The target is CcmA, an integral membrane protein from Bacillota involved in cell shape determination.

Target sequence: MLNRRKEGGINGPLTLIAHDVRFKGALHGKGSLRVDGDLEGEIDMDGDVVIGEGGKVNATVKSKNLTVAGSLKGKAVVHNRLQISATGRVEGDVQAGRLAVEEGGILLGQCSACPGKEEASTAEVLDRAAFAAKKKLGAVKDAQ

Starting minibinder: SNSSRSYNEAYLPFKDGATIKLTLDKKKKEIIVDIEVDKNSPLYEELKNIEFKESYDPKTKTYTLSFQVGNLKIEYIAKQ

Predicted structure:
């Protein structure tokens, strides 16, 4: 019996919602989940979740790590790292330990740290200050 | 106009009355950071004095701009 983790690159047990699959329901478990199809409902994985470029997820997602290269609509609670890839789109509120956004990635909704954010004020802003910064990312002139 | 999606922007709104927009200018190799925050937000002083860490991986030609808002660590990852 071959162990098929050699090509998958996913640690532990893997659940796959393949392209063109439509799943409606709740997924709870340990291990990794990859969604390349359409999922609606709830995801609660003690492990890594990857929404592939073709994946469309309309759900509440709880995971250790989450990578979004497709579309996520709903709430995400990511205990460690949420990564929004260049093709990724997240609509809804996200909580994470770390948020990584690649250029082109889209977040429409609010982001915050995972625990202990009870003191959040309203997003209604009437007296705003604006700060601007320009950061030159310099493979060219990171000198010595 | 209809598809401003091709713009190299990341928009990060926070419930604490703060919004951070990151715009990549690939020609100048710059990331423009626009921060708006409610003066009464608990994040106001932190964002006013925000610090950035920069890194570049020449193997993947990837820039990473790292910073933190409250307890949330943020990385903006841009490719050449």
């Amino acid at each position: 019996m071959l162990n098929r983790r050699k090509e998958g690159g996913i640690n532990g047990p893997l659940t796959l919602i393949a392209h063109d699959v439509r799943f409606k329901g709740a997924l709870h478990g340990k291990g990794s989940l990859r969604v390349d199809g359409d999922l609606e409902g709830e995801i609660d994985m003690d492990g890594d979740v990857v929404i592939g470029e073709g994946g469309k997820v309309n759900a509440t997602v709880k995971s250790k790590n989450l990578t979004v290269a497709g579309s996520l609509k709903g709430k995400a609670v990511v205990h460690n790292r949420l990564q929004i890839s260049a093709t990724g789109r997240v609509e809804g509120d996200v909580q994470a330990g770390r948020l990584a956004v690649e250029e082109g990635g889209i977040l429409l909704g609010q982001c915050s740290a995972c625990p202990g954010k009870e003191e959040a004020s309203t997003a209604e802003v009437l007296d705003r200050a604006a700060f601007a910064a320009k950061k030159k990312l310099g493979a060219v002139k990171d000198a010595q | 106009s209809n598809s401003s999606r091709s713009y190299n922007e990341a928009y990060l709104p926070f419930k604490d009355g703060a919004t951070i927009k990151l715009t990549l200018d690939k020609k100048k190799k710059e990331i423009i950071v626009d921060i708006e925050v409610d003066k009464n937000s608990p994040l106001y002083e932190e964002l006013k004095n925000i610090e950035f860490k920069e890194s570049y991986d020449p193997k993947t030609k990837t820039y990473t701009l790292s910073f933190q808002v409250g307890n949330l660590k943020i990385e903006y990852i841009a490719k050449q």

All structures and outcomes here come from computed predictions of the interface, not from measurements.

## Round 1

Q: With Leu72Lys in the starting binder, is binding tightened or loosened?

A: Greatly loosened, by the prediction. Leu72, on strand 6, nestles among target Ala96, Arg98, Leu99, Cys111, Ser112 and Ala113. With lysine, no reliable binding arrangement emerges, probably because a positive charge suits neither this largely nonpolar patch nor its arginine. The starting design remains the current lead.

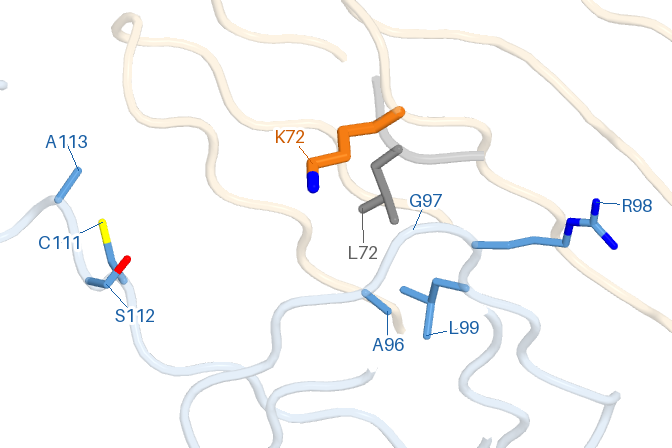
Leu72Lys near target Ala96, Arg98, Leu99 and Cys111, with the old side chain gray, the new one orange and target residues blue. Here and below, any dashes link polar atoms that lie close in one sampled model; the description keeps to bonds found in a majority of the models.

## Round 2

Q: What is the expected outcome of Val33Lys, Asn71Gln, Lys73Thr and Lys79Tyr relative to the current lead?

A: Binding is likely improved, and all four carry forward. Thr73 keeps the backbone hydrogen bonds to target Gly97 and Leu99 while removing a positive charge beside target Arg98. Lys79 only grazes target Glu103, whereas Tyr79 hydrogen-bonds to it and to Glu102. Position 71 remains peripheral, and position 33 loses its backbone bond to target Ala133 as the binder shifts. No single mutation can take the credit.

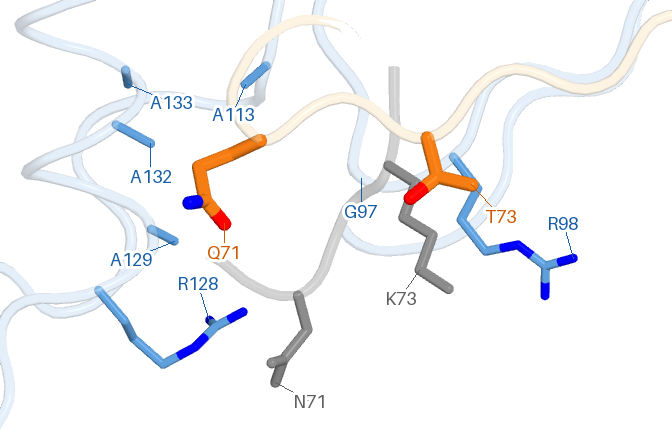
Lys73Thr and Asn71Gln with target Gly97, Arg98 and Ala113.

## Round 3

Q: Do Lys15Ile and Gly17Glu do anything to binding at all?

A: Yes, they are predicted to weaken it severely. In a binder loop, Ile15 rests against target Gln110, which the lysine only brushes, while position 17 has no lasting contact in either form. The binder shifts and its Pro13 leaves target Leu107, but these small changes hardly explain so large a loss.

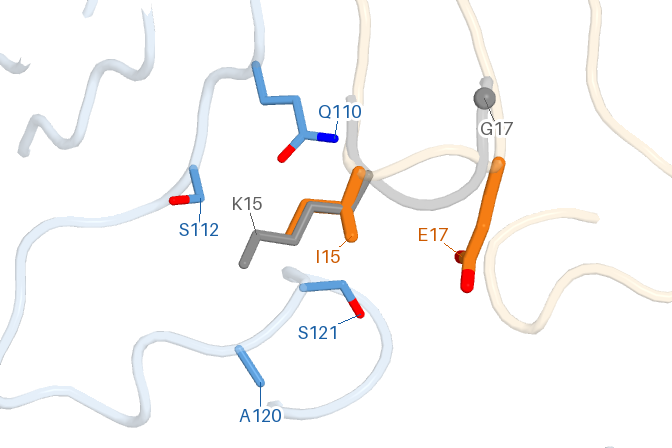
Lys15Ile and Gly17Glu near target Gln110 and Ser112, with the old binder overlaid on the new pose.

## Round 4

Q: Which direction does binding move with Lys33Val?

A: Upward in the model, making this the current lead. Restoring valine on strand 3 recovers the backbone bond to target Ala133, and as the binder resettles, its Lys29 pairs with target Leu137 again. Valine's preference for extended strands plausibly supports this pairing. The gain in round 2 therefore seems to come from among the other three mutations.

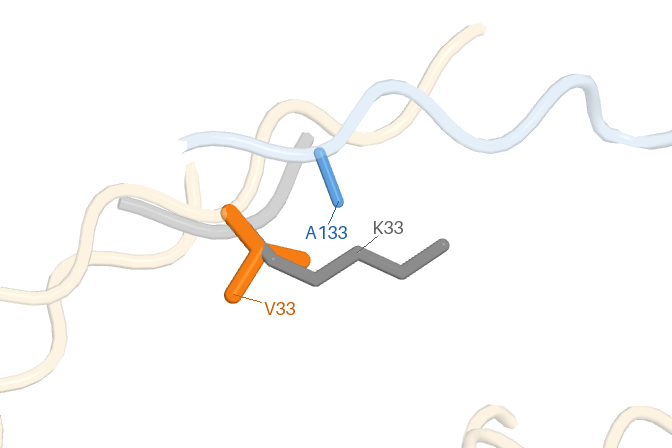
Lys33Val beside target Ala133, with the old binder overlaid on the new pose.

## Round 5

Q: Does Ile35Phe tighten or loosen binding?

A: It loosens it, by the look of the prediction. Both residues, on strand 3, touch target Phe131 and bond to its backbone, so the local contacts offer no explanation. Binder Leu24 does lose target Leu137, hinting that the bulkier ring disturbs packing farther away.

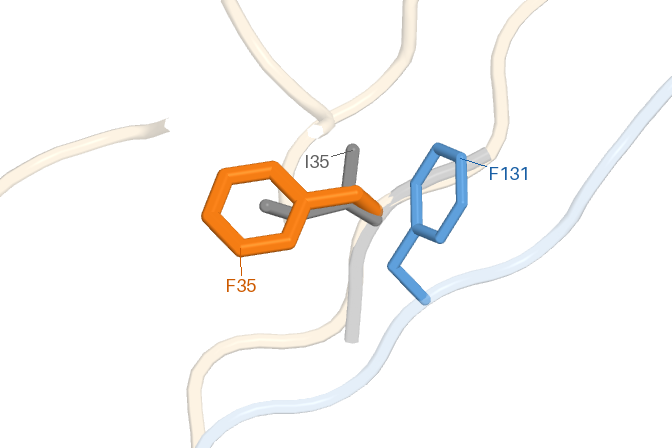
Ile35Phe beside target Phe131.

## Round 6

Q: How is a variant with Leu12Trp, Phe52Asp, Thr73Ser and Glu75Trp expected to compare with the current lead?

A: Its binding is likely much impaired, and no dependable complex is predicted. In the lead, Leu12 touches target Cys111, Phe52 lies against target Ala133 and Lys135, Thr73 meets target Arg98, and Glu75 forms salt bridges with target Arg81 and Arg98. Removing that acid and putting a charge at a packing position are both plausible causes, but they cannot be separated here.

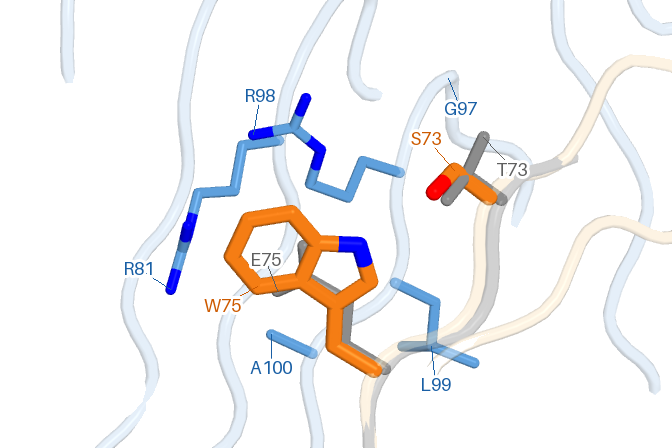
Glu75Trp and Thr73Ser with target Arg81, Arg98 and Leu99.

## Round 7

Q: Do Ser3Met, Leu12Phe, Lys26Leu and Lys39Tyr affect binding at all?

A: Yes, modelled binding is far weaker. Two binder loops give up salt bridges: position 26 with target Glu103, and position 39 with target Asp127, where a backbone bond also goes. Phe12 trades target Cys111 for Leu99 and Val101, and Met3 has no stable contact. The lost charge pairs may matter most, though neither is tested alone.

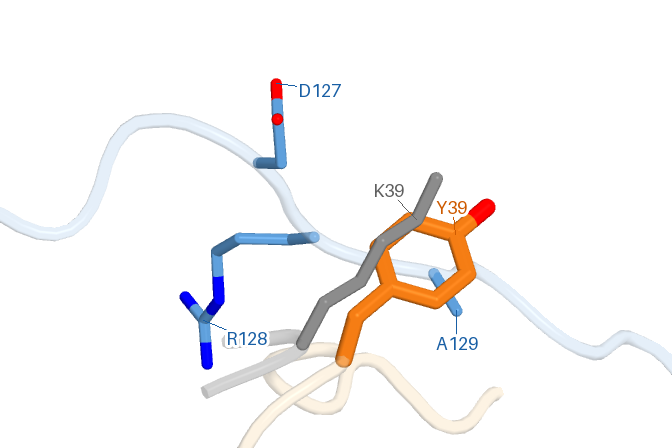
Lys39Tyr with target Asp127, Arg128 and Ala129.

## Round 8

Q: Which way does binding move with Lys39Glu, Gln71Asn, Tyr76Phe and Tyr79Asn?

A: Sharply downward in the prediction, which cannot place the binder with confidence. Glu39 may repel target Asp127, the lysine's former partner, and Asn79 lacks the ring that lies against target Glu102 and Glu103. The changes at position 76, beside target Val101, and at the peripheral position 71 are chemically milder, but the blame cannot be apportioned.

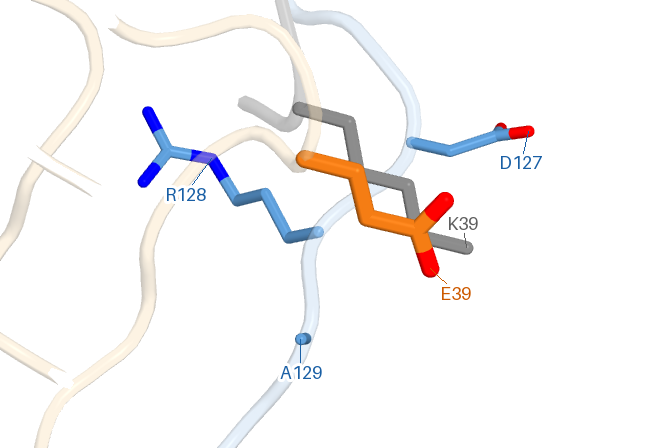
Lys39Glu with target Asp127, Arg128 and Ala129.

## Round 9

Q: With Asp38Val and Gln71Asn, is binding tightened or loosened?

A: Tightened, according to the model, and both mutations enter the current lead. Where Gln71 hardly reaches the target, Asn71 bonds to the backbone of target Ala113 and touches Pro115. Binder Phe14 and Leu43 also close on that alanine, and binder Lys15 gains a salt bridge with target Asp93. Val38, like the aspartate, only skims target Val125, Asp127 and Arg128, but it may suit strand 3 better and it removes an acid from near target acids. Either mutation, or both, could be responsible.

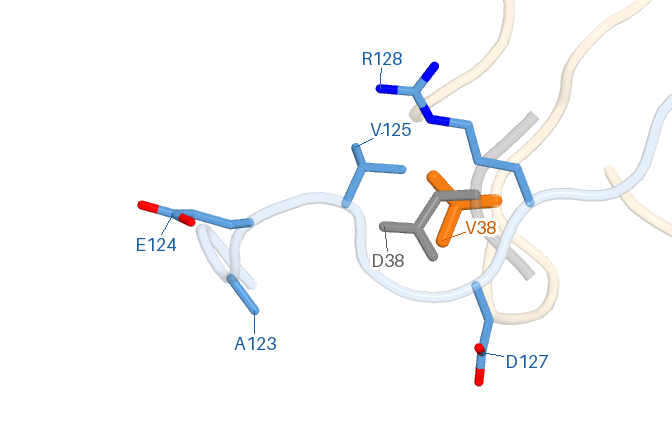
Asp38Val near target Glu124, Val125, Asp127 and Arg128.

## Round 10

Q: What is the expected outcome of Glu75Thr relative to the current lead?

A: Binding is likely impaired by a wide margin. Thr75 preserves strand 6's backbone bonds to target Leu99 and Val101, but this short, neutral side chain cannot form salt bridges with target Arg81 and Arg98. Salt bridges from binder Lys15 and Glu30 also disappear. Backbone pairing alone apparently cannot replace an acid facing two arginines.

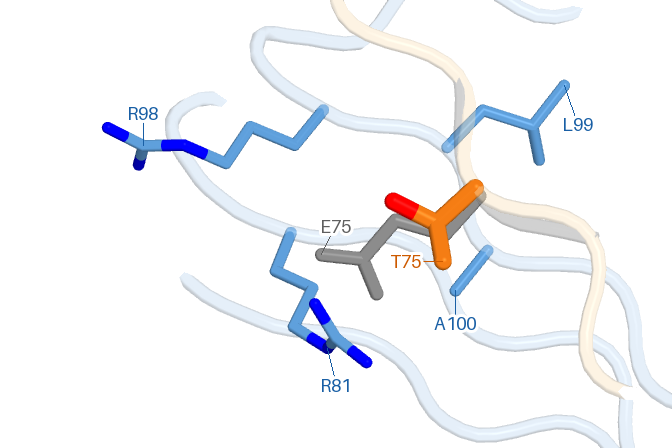
Glu75Thr with target Arg81, Arg98, Leu99 and Ala100.

## Round 11

Q: Do Lys26His and Gly70Val make any difference to binding?

A: Yes, they greatly weaken it in the model. His26 reduces the salt bridge with target Glu103 to a hydrogen bond, while Val70, like the glycine, scarcely meets target Ala113. The binder shifts, and its Lys15 loses target Asp93. A weaker charge pairing or a loop that needs glycine's flexibility could account for this.

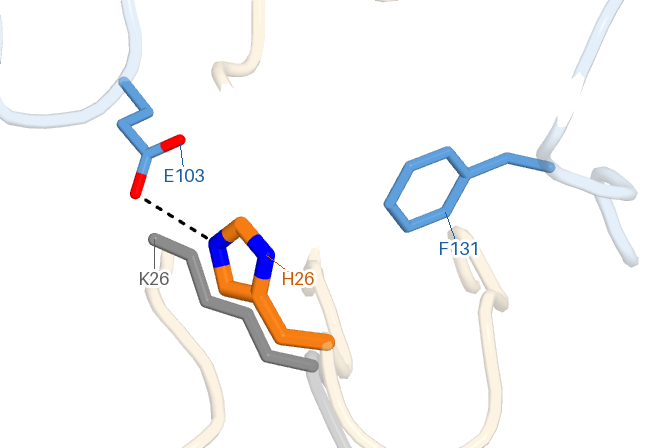
Lys26His with target Glu103 and Phe131, the old binder overlaid on the new pose.

## Round 12

Q: Which direction does binding take with Leu43Val?

A: Steeply downward, as computed. Leu43 reaches from the binder's helix to target Ala113, whereas valine makes no lasting contact. The pose changes, and binder Phe14 and Lys15 lose contacts too. Valine is shorter and less suited to helices, and either property could unsettle this cluster.

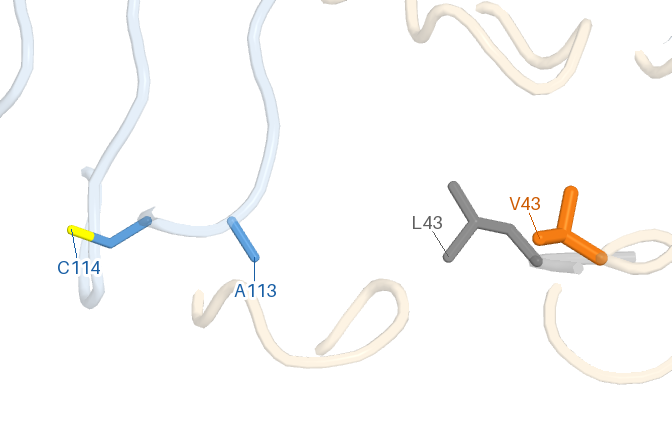
Leu43Val near target Ala113 and Cys114.

## Round 13

Q: With Lys15Gly, is binding tighter or looser?

A: Looser, the prediction suggests. Gly15 gives up the salt bridge to target Asp93, the packing against Gln110 and the backbone bond to Cys111. Binder Phe14, Leu43 and Asn71 also lose their hold on target Ala113. Lysine may help shape this loop as well as supply charge, since the round 3 variant also fares poorly, before that salt bridge exists.

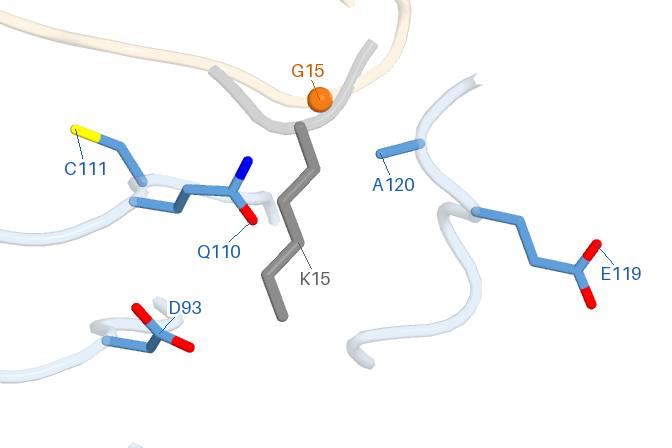
Lys15Gly with target Asp93, Gln110 and Cys111.

## Round 14

Q: How is Lys48Ile expected to fare against the current lead?

A: Binding is likely far poorer. Lys48, on the helix, lies against target Phe131, while Ile48 meets target Lys135 and Leu137 instead. Target Phe131 moves over to binder Leu24 and Lys29. This suggests that the target segment slips out of register along the binder, and that the new contacts fail to compensate.

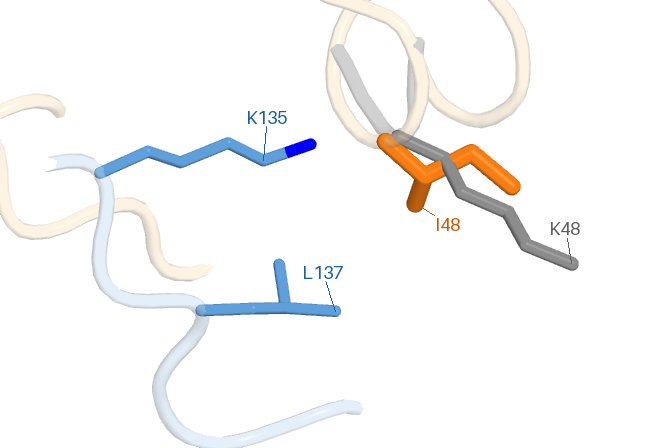
Lys48Ile with target Lys135 and Leu137, the old binder overlaid on the new pose.

## Round 15

Q: Do Asn8Ala, Tyr11Asp, Lys26Leu and Ile32Thr do anything to binding?

A: Yes, predicted binding weakens drastically, leaving no trustworthy pose. Leu26 cannot keep the salt bridge to target Glu103. Binder Asn8, Tyr11 and Ile32 have only glancing contacts, near target Glu103, Leu107 and Ala133 respectively, but all sit on strands, so replacing them might also destabilize the binder's sheet.

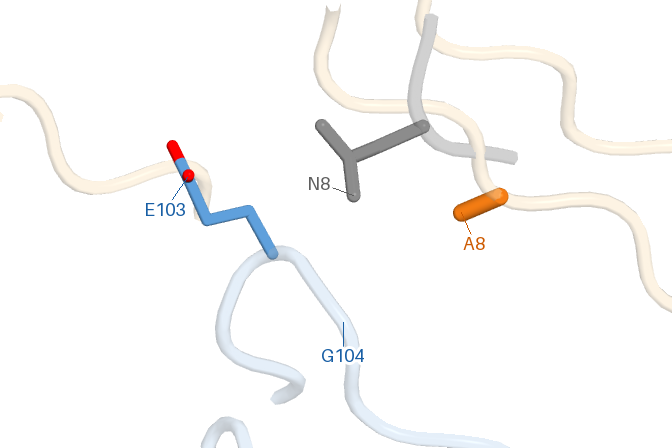
Asn8Ala near target Glu103 and Gly104, with the variant overlaid on the earlier pose.

## Round 16

Q: Where does binding go with Leu24Ile and Lys39Leu?

A: Far downward, by the prediction. On strand 2, Ile24 keeps target Glu103 but loses Leu137. Leu39 retains the backbone bond to target Asp127 but no longer touches Arg128. Binder Phe14 and Leu43 also leave target Ala113. Several small packing losses may add up, with each mutation's share unknown.

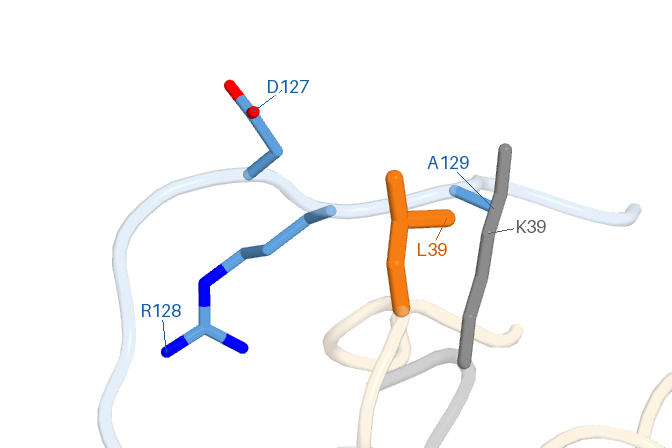
Lys39Leu with target Asp127, Arg128 and Ala129.

## Round 17

Q: With Ile77Leu, is binding tightened or loosened?

A: Seemingly neither in the model, so the current lead stands. Both residues bond to the backbone of target Val101 and Glu103 and rest against Glu102. This strand 6 position appears to tolerate either branching pattern.

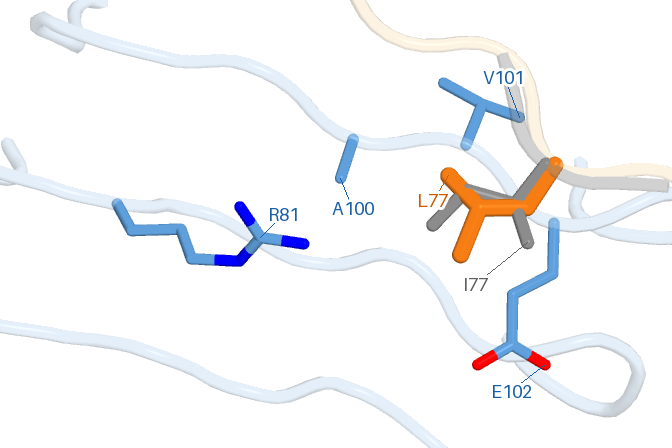
Ile77Leu with target Arg81, Ala100, Val101 and Glu102.

## What the predictions favor

The best design is that of round 9, predicted to bind far better than the start. It carries Asp38Val, Lys73Thr and Lys79Tyr, none tested alone, with Val33 and Asn71 restored.

Final sequence: SNSSRSYNEAYLPFKDGATIKLTLDKKKKEIIVDIEVVKNSPLYEELKNIEFKESYDPKTKTYTLSFQVGNLTIEYIAYQ

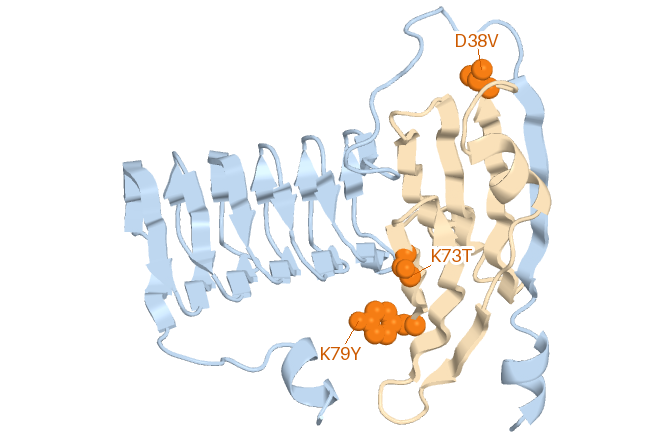
The final complex, with the target pale blue, the binder pale orange and side chains that differ from the start as orange spheres.

The predictions favor a binder that pairs backbones along two stretches: strand 6 with target Gly97 to Glu103, and strand 3 and its adjoining loop with target Asp127 to Leu137. Strand 6 does best with nonpolar Leu72 and with acidic Glu75 facing target Arg81 and Arg98, alongside neutral Thr73, aromatic Tyr79 and either isoleucine or leucine at 77. Strand 3 prefers the β-branched Val33 and Ile35.

Around these strands, the models favor binder Leu43 and Asn71 at target Ala113, binder Lys48 against target Phe131, and binder Lys15 near target Asp93. Binder Lys26 and Lys39, near target Glu103 and Asp127, also look worth keeping, although that evidence comes only from combined mutations. The changes to avoid are lysine at 33 or 72, an aromatic ring at 35, loss of the acid at 75 or the lysine at 15, and β-branched residues at helix positions 43 and 48.